# Mutating a nanobody against a putative glycosyl transferase

The surface in question was an exposed strand, with its flanking helices and loops, on a putative glycosyl transferase from Gammaproteobacteria. It offered the nanobody a mix of backbone groups and hydrophobic, polar and charged side chains. All structures and outcomes here were computed from models of the binding interface, and none was measured.

Target sequence: MAQDMTNLMRLAKNMQKHENAHFLFVGQGDEVELIKQLASEWNLSNFSYLPSINQVEFKRLLSEIDIGLFSLAANHISHNFPGKLLGYMVQSIPILGSVNAGNDLMDIVNANSAGFIHENGQDEQLLASAERLLLDENLRLSIGKSAYKLLIDQFSVQSAAQTIENRLEASGAFN

Starting nanobody: EVQLVESGGGLVQAGGSLRLSCVASGIITDQTQMAWYRQPPGNERDWVATISARKILYADSVKGRFTVSRDNAKNTLYLQMNSLEPEDTATYYCWDFWPDIWGQGTLVTVSS

Backbone model:
Amino acid sequence: MAQDMTNLMRLAKNMQKHENAHFLFVGQGDEVELIKQLASEWNLSNFSYLPSINQVEFKRLLSEIDIGLFSLAANHISHNFPGKLLGYMVQSIPILGSVNAGNDLMDIVNANSAGFIHENGQDEQLLASAERLLLDENLRLSIGKSAYKLLIDQFSVQSAAQTIENRLEASGAFN
Amino acid sequence: EVQLVESGGGLVQAGGSLRLSCVASGIITDQTQMAWYRQPPGNERDWVATISARKILYADSVKGRFTVSRDNAKNTLYLQMNSLEPEDTATYYCWDFWPDIWGQGTLVTVSS
């Protein structure tokens, strides 16, 4: 799934004035060279990049994250939340991100108060939301609880079981 | 053109300490992001620690025992390893975010 890391790198640039804000990017992918180029070009000081990390250490690292970031460049969301978002939700981490216009994820997350999702390119709105979350711990906790509740309501054992049964019936019943 | 050279590896008994050095041919500043990774024999390379302008991050397996530091005047990144355990046995690699290069590695063997 392609992510538009440029939106998040612009956010990091605009957040440099906040000494208590640190951006952590984890993983490998097609946009790693862009991340390196922008970090160097903009002399980012609020940024760390981990090219690889094992699952145990990643899970531990997530427990220290205050705000879960994401950005999607395309309309790849069909009917499931990206795994990254599920990771944030299970840890009660508020979601902050950007997607293309018309992406259902924006409506679902915003309507359930599970985070702030803006349209790609709305840098001022994204920054304002990031600053709200940075400066208001009670808001972060409240939104994180709502993100966990959204997970439970839409991805609970009962809901997951029904989804699995439907997929098994559709894919395997007649083959 | 830019090179990283690790040194300080060797054989050490469990419970002991060792200090690794990584000398960069380029200039290290407070803005430089560098990291230590390790590759245990027969396994994949694992993250150990990362140092950046404002933050130092450690893998949980080494937190409290290992300390990363740097000396910009000497273009050197350090890894102080205390309370070493046999599972710390690995080749330790230095990594520099820009220009995205790895050193050749230095072997640390911790005997029981």

Residues are numbered sequentially along each chain, without an antibody numbering scheme. Each step was made on the running best and compared with it.

## Step 1: A53P/W98M

Binder A53 in CDR2 became proline, and W98 in CDR3 became methionine. The starting nanobody could not be placed reliably on the target, so neither old residue had assignable contacts.

The pair was predicted to be strongly beneficial and became the running best. P53 rested against target S45, and M98 against target K36 and S40. Proline may have stiffened CDR2, while flexible methionine may have fitted the helix more easily than a bulky indole. Their contributions could not be separated.

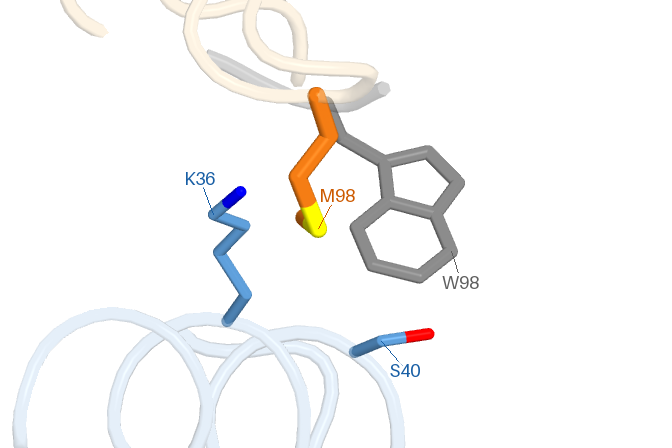
W98M beside target K36 and S40, with the old side chain gray, the new one orange and target residues blue. Only one of the repeated predictions is pictured each time, with dashes for its possible hydrogen bonds; the description keeps to bonds found in a majority of the models.

## Step 2: R54N/A59N

Both mutations were in CDR2. Binder R54 had hydrogen-bonded to the target's Q16 backbone and S45, and lay against S45 and N46. Binder A59 had touched target E57.

This was a poorer predicted binder and was dropped. The asparagine at 54 bonded to target S45 but lost Q16 and N46. N59 bonded to target E57, while binder D60 and S61 lost their bonds to it. Shorter reach at 54 or disruption around E57 may have outweighed the gains.

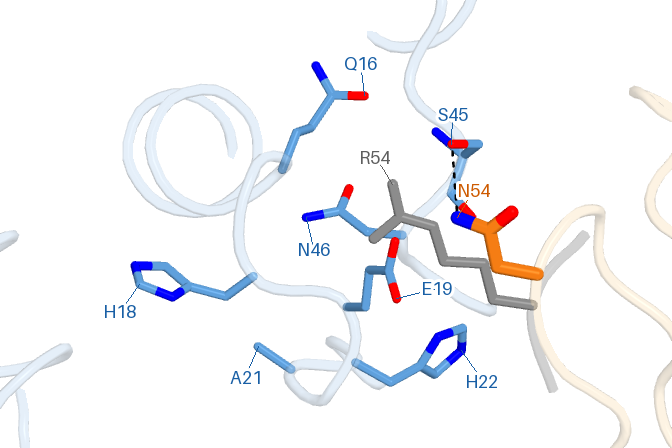
R54N with nearby target residues, including Q16, S45 and N46.

## Step 3: Q31N

Binder Q31 in CDR1, which had only grazed target N43, L44 and S45, was shortened by one methylene.

The mutation was predicted to be deleterious, so glutamine stayed. N31 still brushed target N43 and S45 but no longer reached L44. Length may have mattered, although such faint contacts did not really explain the result.

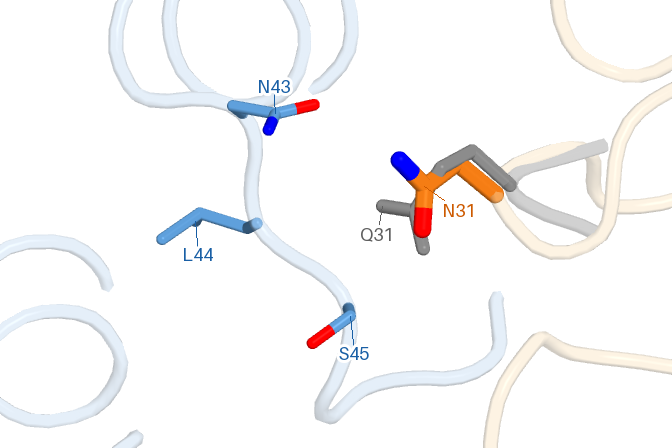
Q31N beside target N43, L44 and S45.

## Step 4: Q31R/Q33E

Two CDR1 glutamines became charged. Binder Q31 had skimmed the target's N43 loop, while Q33 had sat against target S48 and hydrogen-bonded to the Y49 backbone.

The result was a far poorer predicted binder and was discarded. Yet R31 bonded to target N43, and binder E33 kept the backbone bond while touching target S48 and Y49. The contacts gave no clear explanation. Burying a carboxylate against the strand may have been costly, but neither mutation was tested alone.

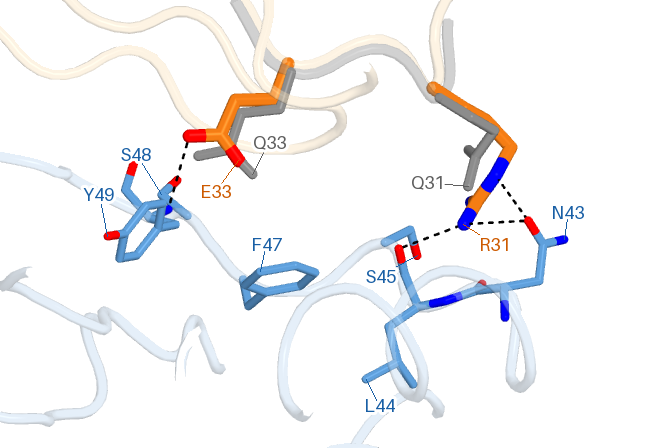
Q31R/Q33E with target N43 to S45 and F47 to Y49.

## Step 5: Q33Y/T50F

Aromatic rings replaced binder Q33 in CDR1 and T50 in CDR2. Q33 had contacted target S48 and the Y49 backbone, and T50 had lightly touched target S48 and L50.

The pair was predicted to be strongly deleterious and was rejected. The nanobody no longer had a dependable position on the target. One or both rings may have been too large for the space beside the strand.

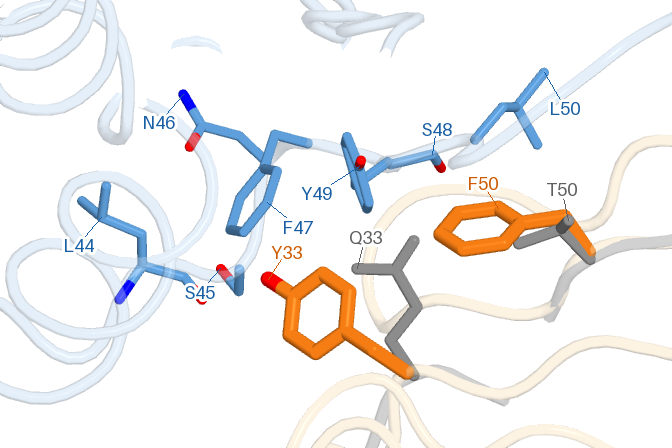
Q33Y/T50F laid onto the earlier design's pose, with target L44 through L50.

## Step 6: R54K

Lysine kept the positive charge of binder R54, which had linked CDR2 to the target's Q16 backbone, S45 and N46.

This proved a poorer predicted binder, and arginine remained. K54 formed a salt bridge with target E19 in place of all those contacts. Elsewhere, contacts shifted, and binder D100 lost its salt bridge to target K36. Charge alone apparently could not replace arginine's reach and multiple hydrogen-bond donors.

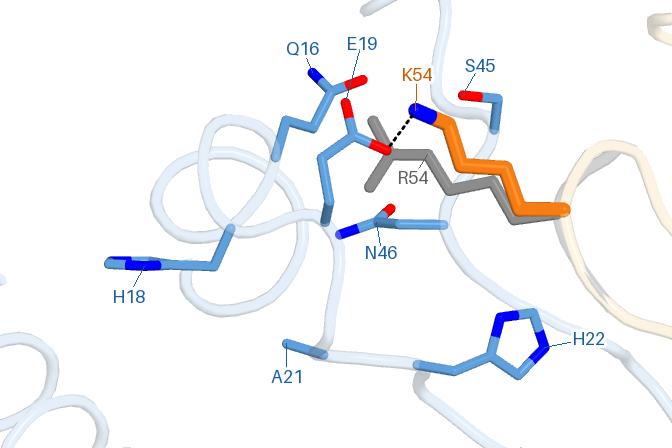
R54K among target residues including Q16, E19, S45 and N46.

## Step 7: F97I

Binder F97 in CDR3, which had nestled against target K36, F47 and Y49, became isoleucine.

The change was predicted to be strongly deleterious and was not kept. No trustworthy bound arrangement emerged. Although hydrophobic, a shorter, branched side chain probably could not span the patch that the flat ring had covered.

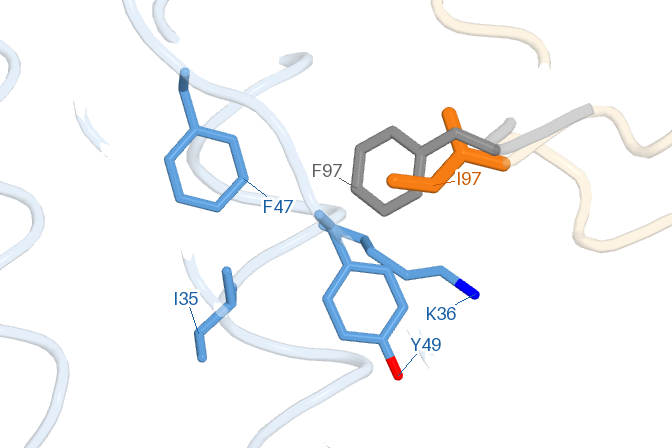
F97I with target I35, K36, F47 and Y49.

## Step 8: F97M/D100N

In CDR3, binder F97 had contacted target K36, F47 and Y49. Binder D100 had formed a salt bridge with target K36 while lying near the like-charged target E33.

Together the mutations gave a far poorer predicted binder, which was set aside. M97 touched K36 and bonded to it through its backbone, but lost both aromatic partners. N100 only grazed K36. Lost aromatic packing would agree with step 7, though D100N may also have contributed.

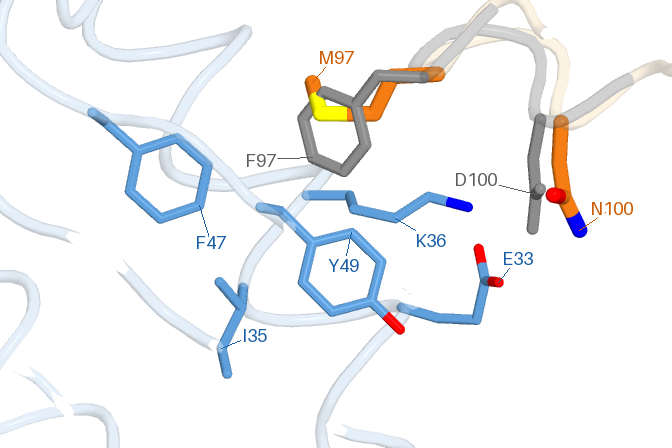
F97M/D100N with target E33, I35, K36, F47 and Y49.

## Step 9: P99S

Binder P99 in CDR3, which had made no lasting contact with the target, became serine.

This was predicted to be beneficial and joined the running best. S99 itself merely brushed target K36. However, the binder's F97 backbone gained a bond to K36, and binder S52 met target S48. Binder D100 lost both its K36 salt bridge and its unfavorable proximity to target E33. Removing proline probably let the loop settle differently.

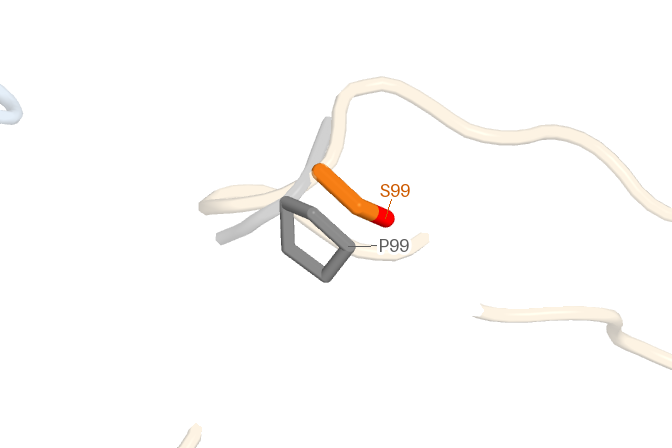
P99S, with no target residue close enough to be drawn.

## Step 10: K55R

Binder K55 in CDR2 had leaned against target H22 and was exchanged for arginine.

The swap was predicted to be neutral, so lysine stayed. R55 kept the H22 contact and added a hydrogen bond to the target's E19 backbone. That bond may have done little more than replace one to water.

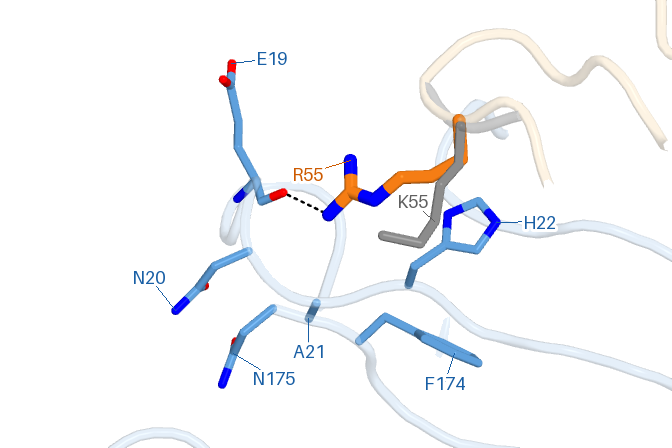
K55R with nearby target residues, including E19 and H22.

## Step 11: D100S

Binder D100 in CDR3, by now only in faint contact with target K36, became serine.

The variant was a better predicted binder and became the running best. S100 hydrogen-bonded to K36, although the contacts gained by binder S52 and F97 in step 9 disappeared. A small neutral hydroxyl may have suited this spot better than a carboxylate with no salt bridge to offset its desolvation.

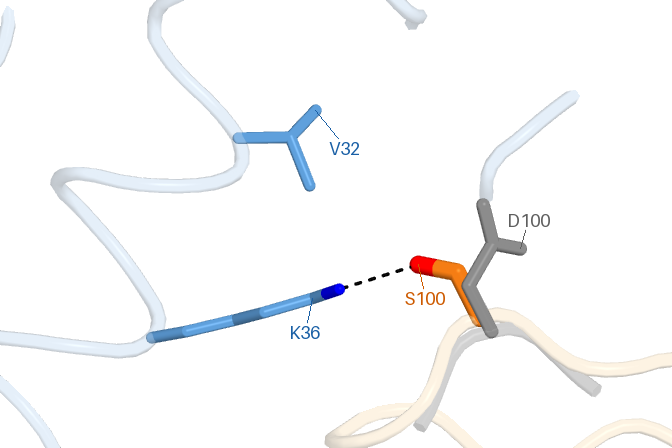
D100S beside target V32 and K36.

## Step 12: W95L

Leucine replaced binder W95 in CDR3, whose indole had covered target Y49 and P51.

The mutation was predicted to be strongly deleterious, and tryptophan was retained. L95 reached only P51, and binder Q33 lost a hydrogen bond to the target's F47 backbone. The broad ring likely both covered the strand and supported the neighboring glutamine.

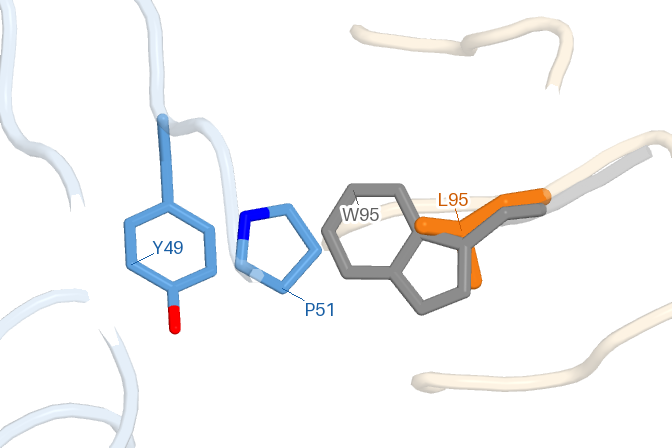
W95L beside target Y49 and P51.

## Step 13: Q31E/P53L

In the running best, binder Q31 in CDR1 hydrogen-bonded to target N43, and P53 in CDR2 sat against target S45.

Replacing both produced a far poorer predicted binder, which was dropped. E31 had no persistent target contact, while L53 still touched S45. The lost bond, the added charge or a looser CDR2 could each have been responsible.

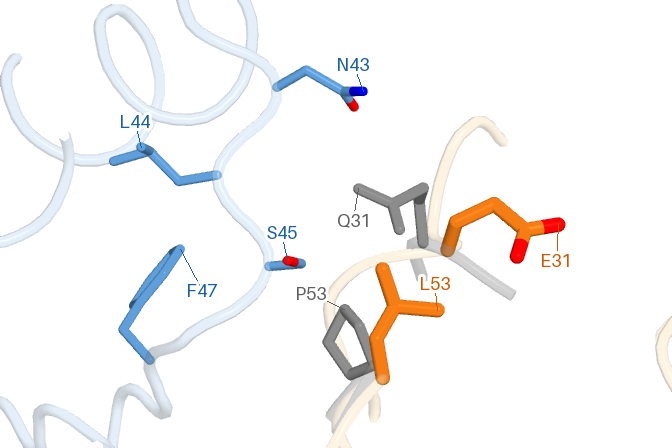
Q31E/P53L with target N43, L44, S45 and F47.

## Step 14: R54E

This mutation reversed the charge of binder R54, the CDR2 partner of target Q16, S45 and N46.

It was predicted to be deleterious and was not adopted. E54 still lay against S45 and N46 but made neither of arginine's hydrogen bonds, and binder Q31 lost its bond to target N43. As with asparagine and lysine, the Q16 backbone bond was missing, suggesting that it mattered.

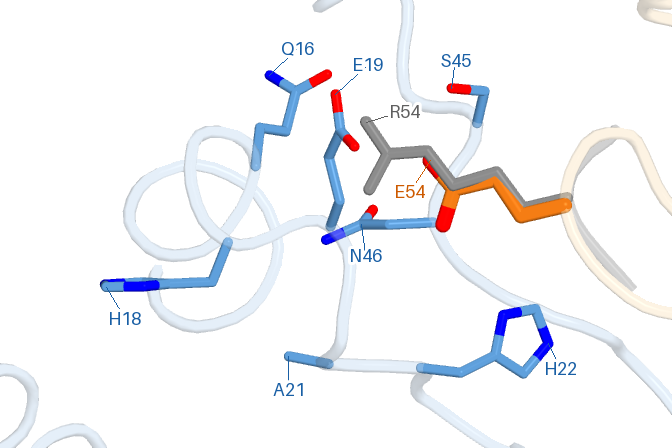
R54E with surrounding target residues, including Q16, S45 and N46.

## Step 15: R54P/F97Y

Proline replaced binder R54 in CDR2, which had bonded to target Q16 and S45. Binder F97 in CDR3, seated against target K36, F47 and Y49, gained a hydroxyl.

The combination was predicted to be strongly deleterious and was rejected. The complex could not be modelled with confidence. Proline may have distorted CDR2 besides removing arginine's bonds, or the hydroxyl may have fitted poorly. Tyrosine's own effect remained unknown.

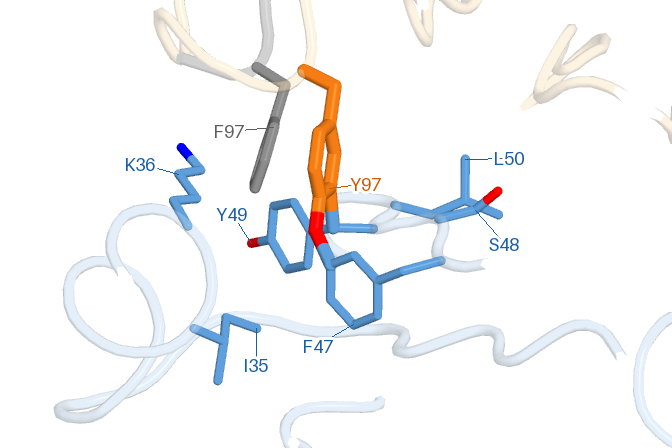
F97Y with target I35, K36 and F47 through L50.

## Step 16: A59T/S99D

Binder A59 in CDR2 had rested on target E57, and S99 in CDR3 had just skimmed target K36.

The double mutant was a far poorer predicted binder and was discarded. T59 bonded to E57, but binder S61 lost both its bonds there, and binder Q31 lost its bond to target N43. D99 formed no salt bridge with K36. As in step 2, a larger polar residue at 59 may have displaced the framework from E57, though neither step isolated that effect.

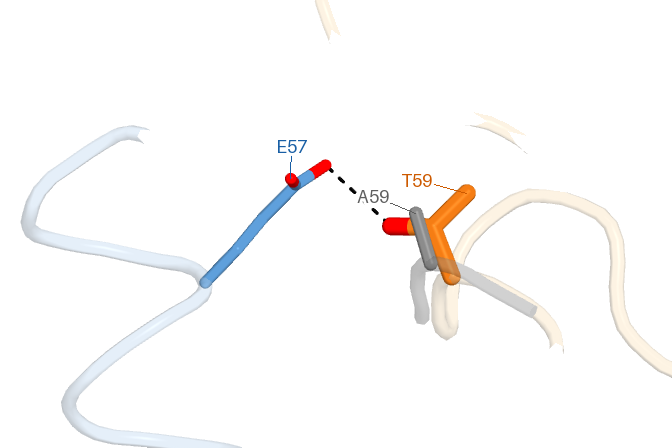
A59T beside target E57.

## Step 17: Q33Y

Tyrosine alone replaced binder Q33 in CDR1, which now bonded to the backbone of target F47 and Y49 and touched F47 and S48.

It was predicted to be strongly deleterious, so glutamine stayed. Again the nanobody had no reliable placement, probably because the ring crowded the strand and could not reproduce the amide's bonds. Q33Y was thus enough to cause a loss like that in step 5, leaving the effect of T50F unknown.

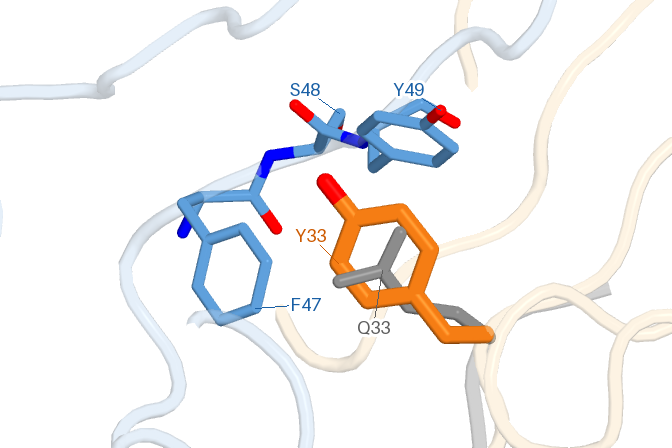
Q33Y laid onto the earlier design's pose, with target F47, S48 and Y49.

## The overall best: A53P/W98M/P99S/D100S

The design from step 11 was the overall best, a far better predicted binder than the start, with a confidently modelled interface.

Final nanobody: EVQLVESGGGLVQAGGSLRLSCVASGIITDQTQMAWYRQPPGNERDWVATISPRKILYADSVKGRFTVSRDNAKNTLYLQMNSLEPEDTATYYCWDFMSSIWGQGTLVTVSS

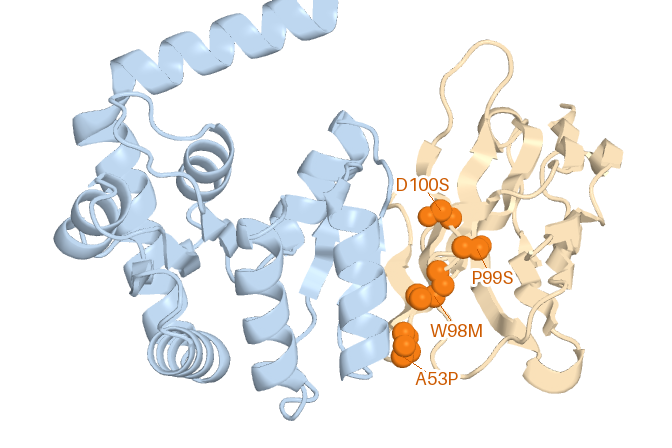
The final complex, with the target pale blue, the binder pale orange and the mutated side chains as orange spheres.

## What this target wants from a binder

Along the target's F47 to P51 stretch, the predictions favored glutamine at binder position 33 for backbone hydrogen bonds, and aromatic rings at 95 and 97 for packing. At the target's N43 to N46 loop, they favored binder Q31 and R54, with P53 alongside. Near target K36, they preferred serines at binder 99 and 100, next to M98. P53 and M98 were supported only as a pair.

The framework also contributed in the model, though it was never mutated. Binder Y37 covered target P51, and binder W47 covered target L50 and I53. Binder D60 and S61 bonded to target E57, while binder D60 and K63 formed salt bridges with target R60 and E64, respectively.

The predictions argued against tyrosine at binder 33, aliphatic replacements at 95 or 97, shortening Q31 and replacing R54, even with lysine. More tentatively, they favored keeping 59 small. Several variants gained a hydrogen bond without improving predicted binding, so any new contact should be weighed against those it displaces.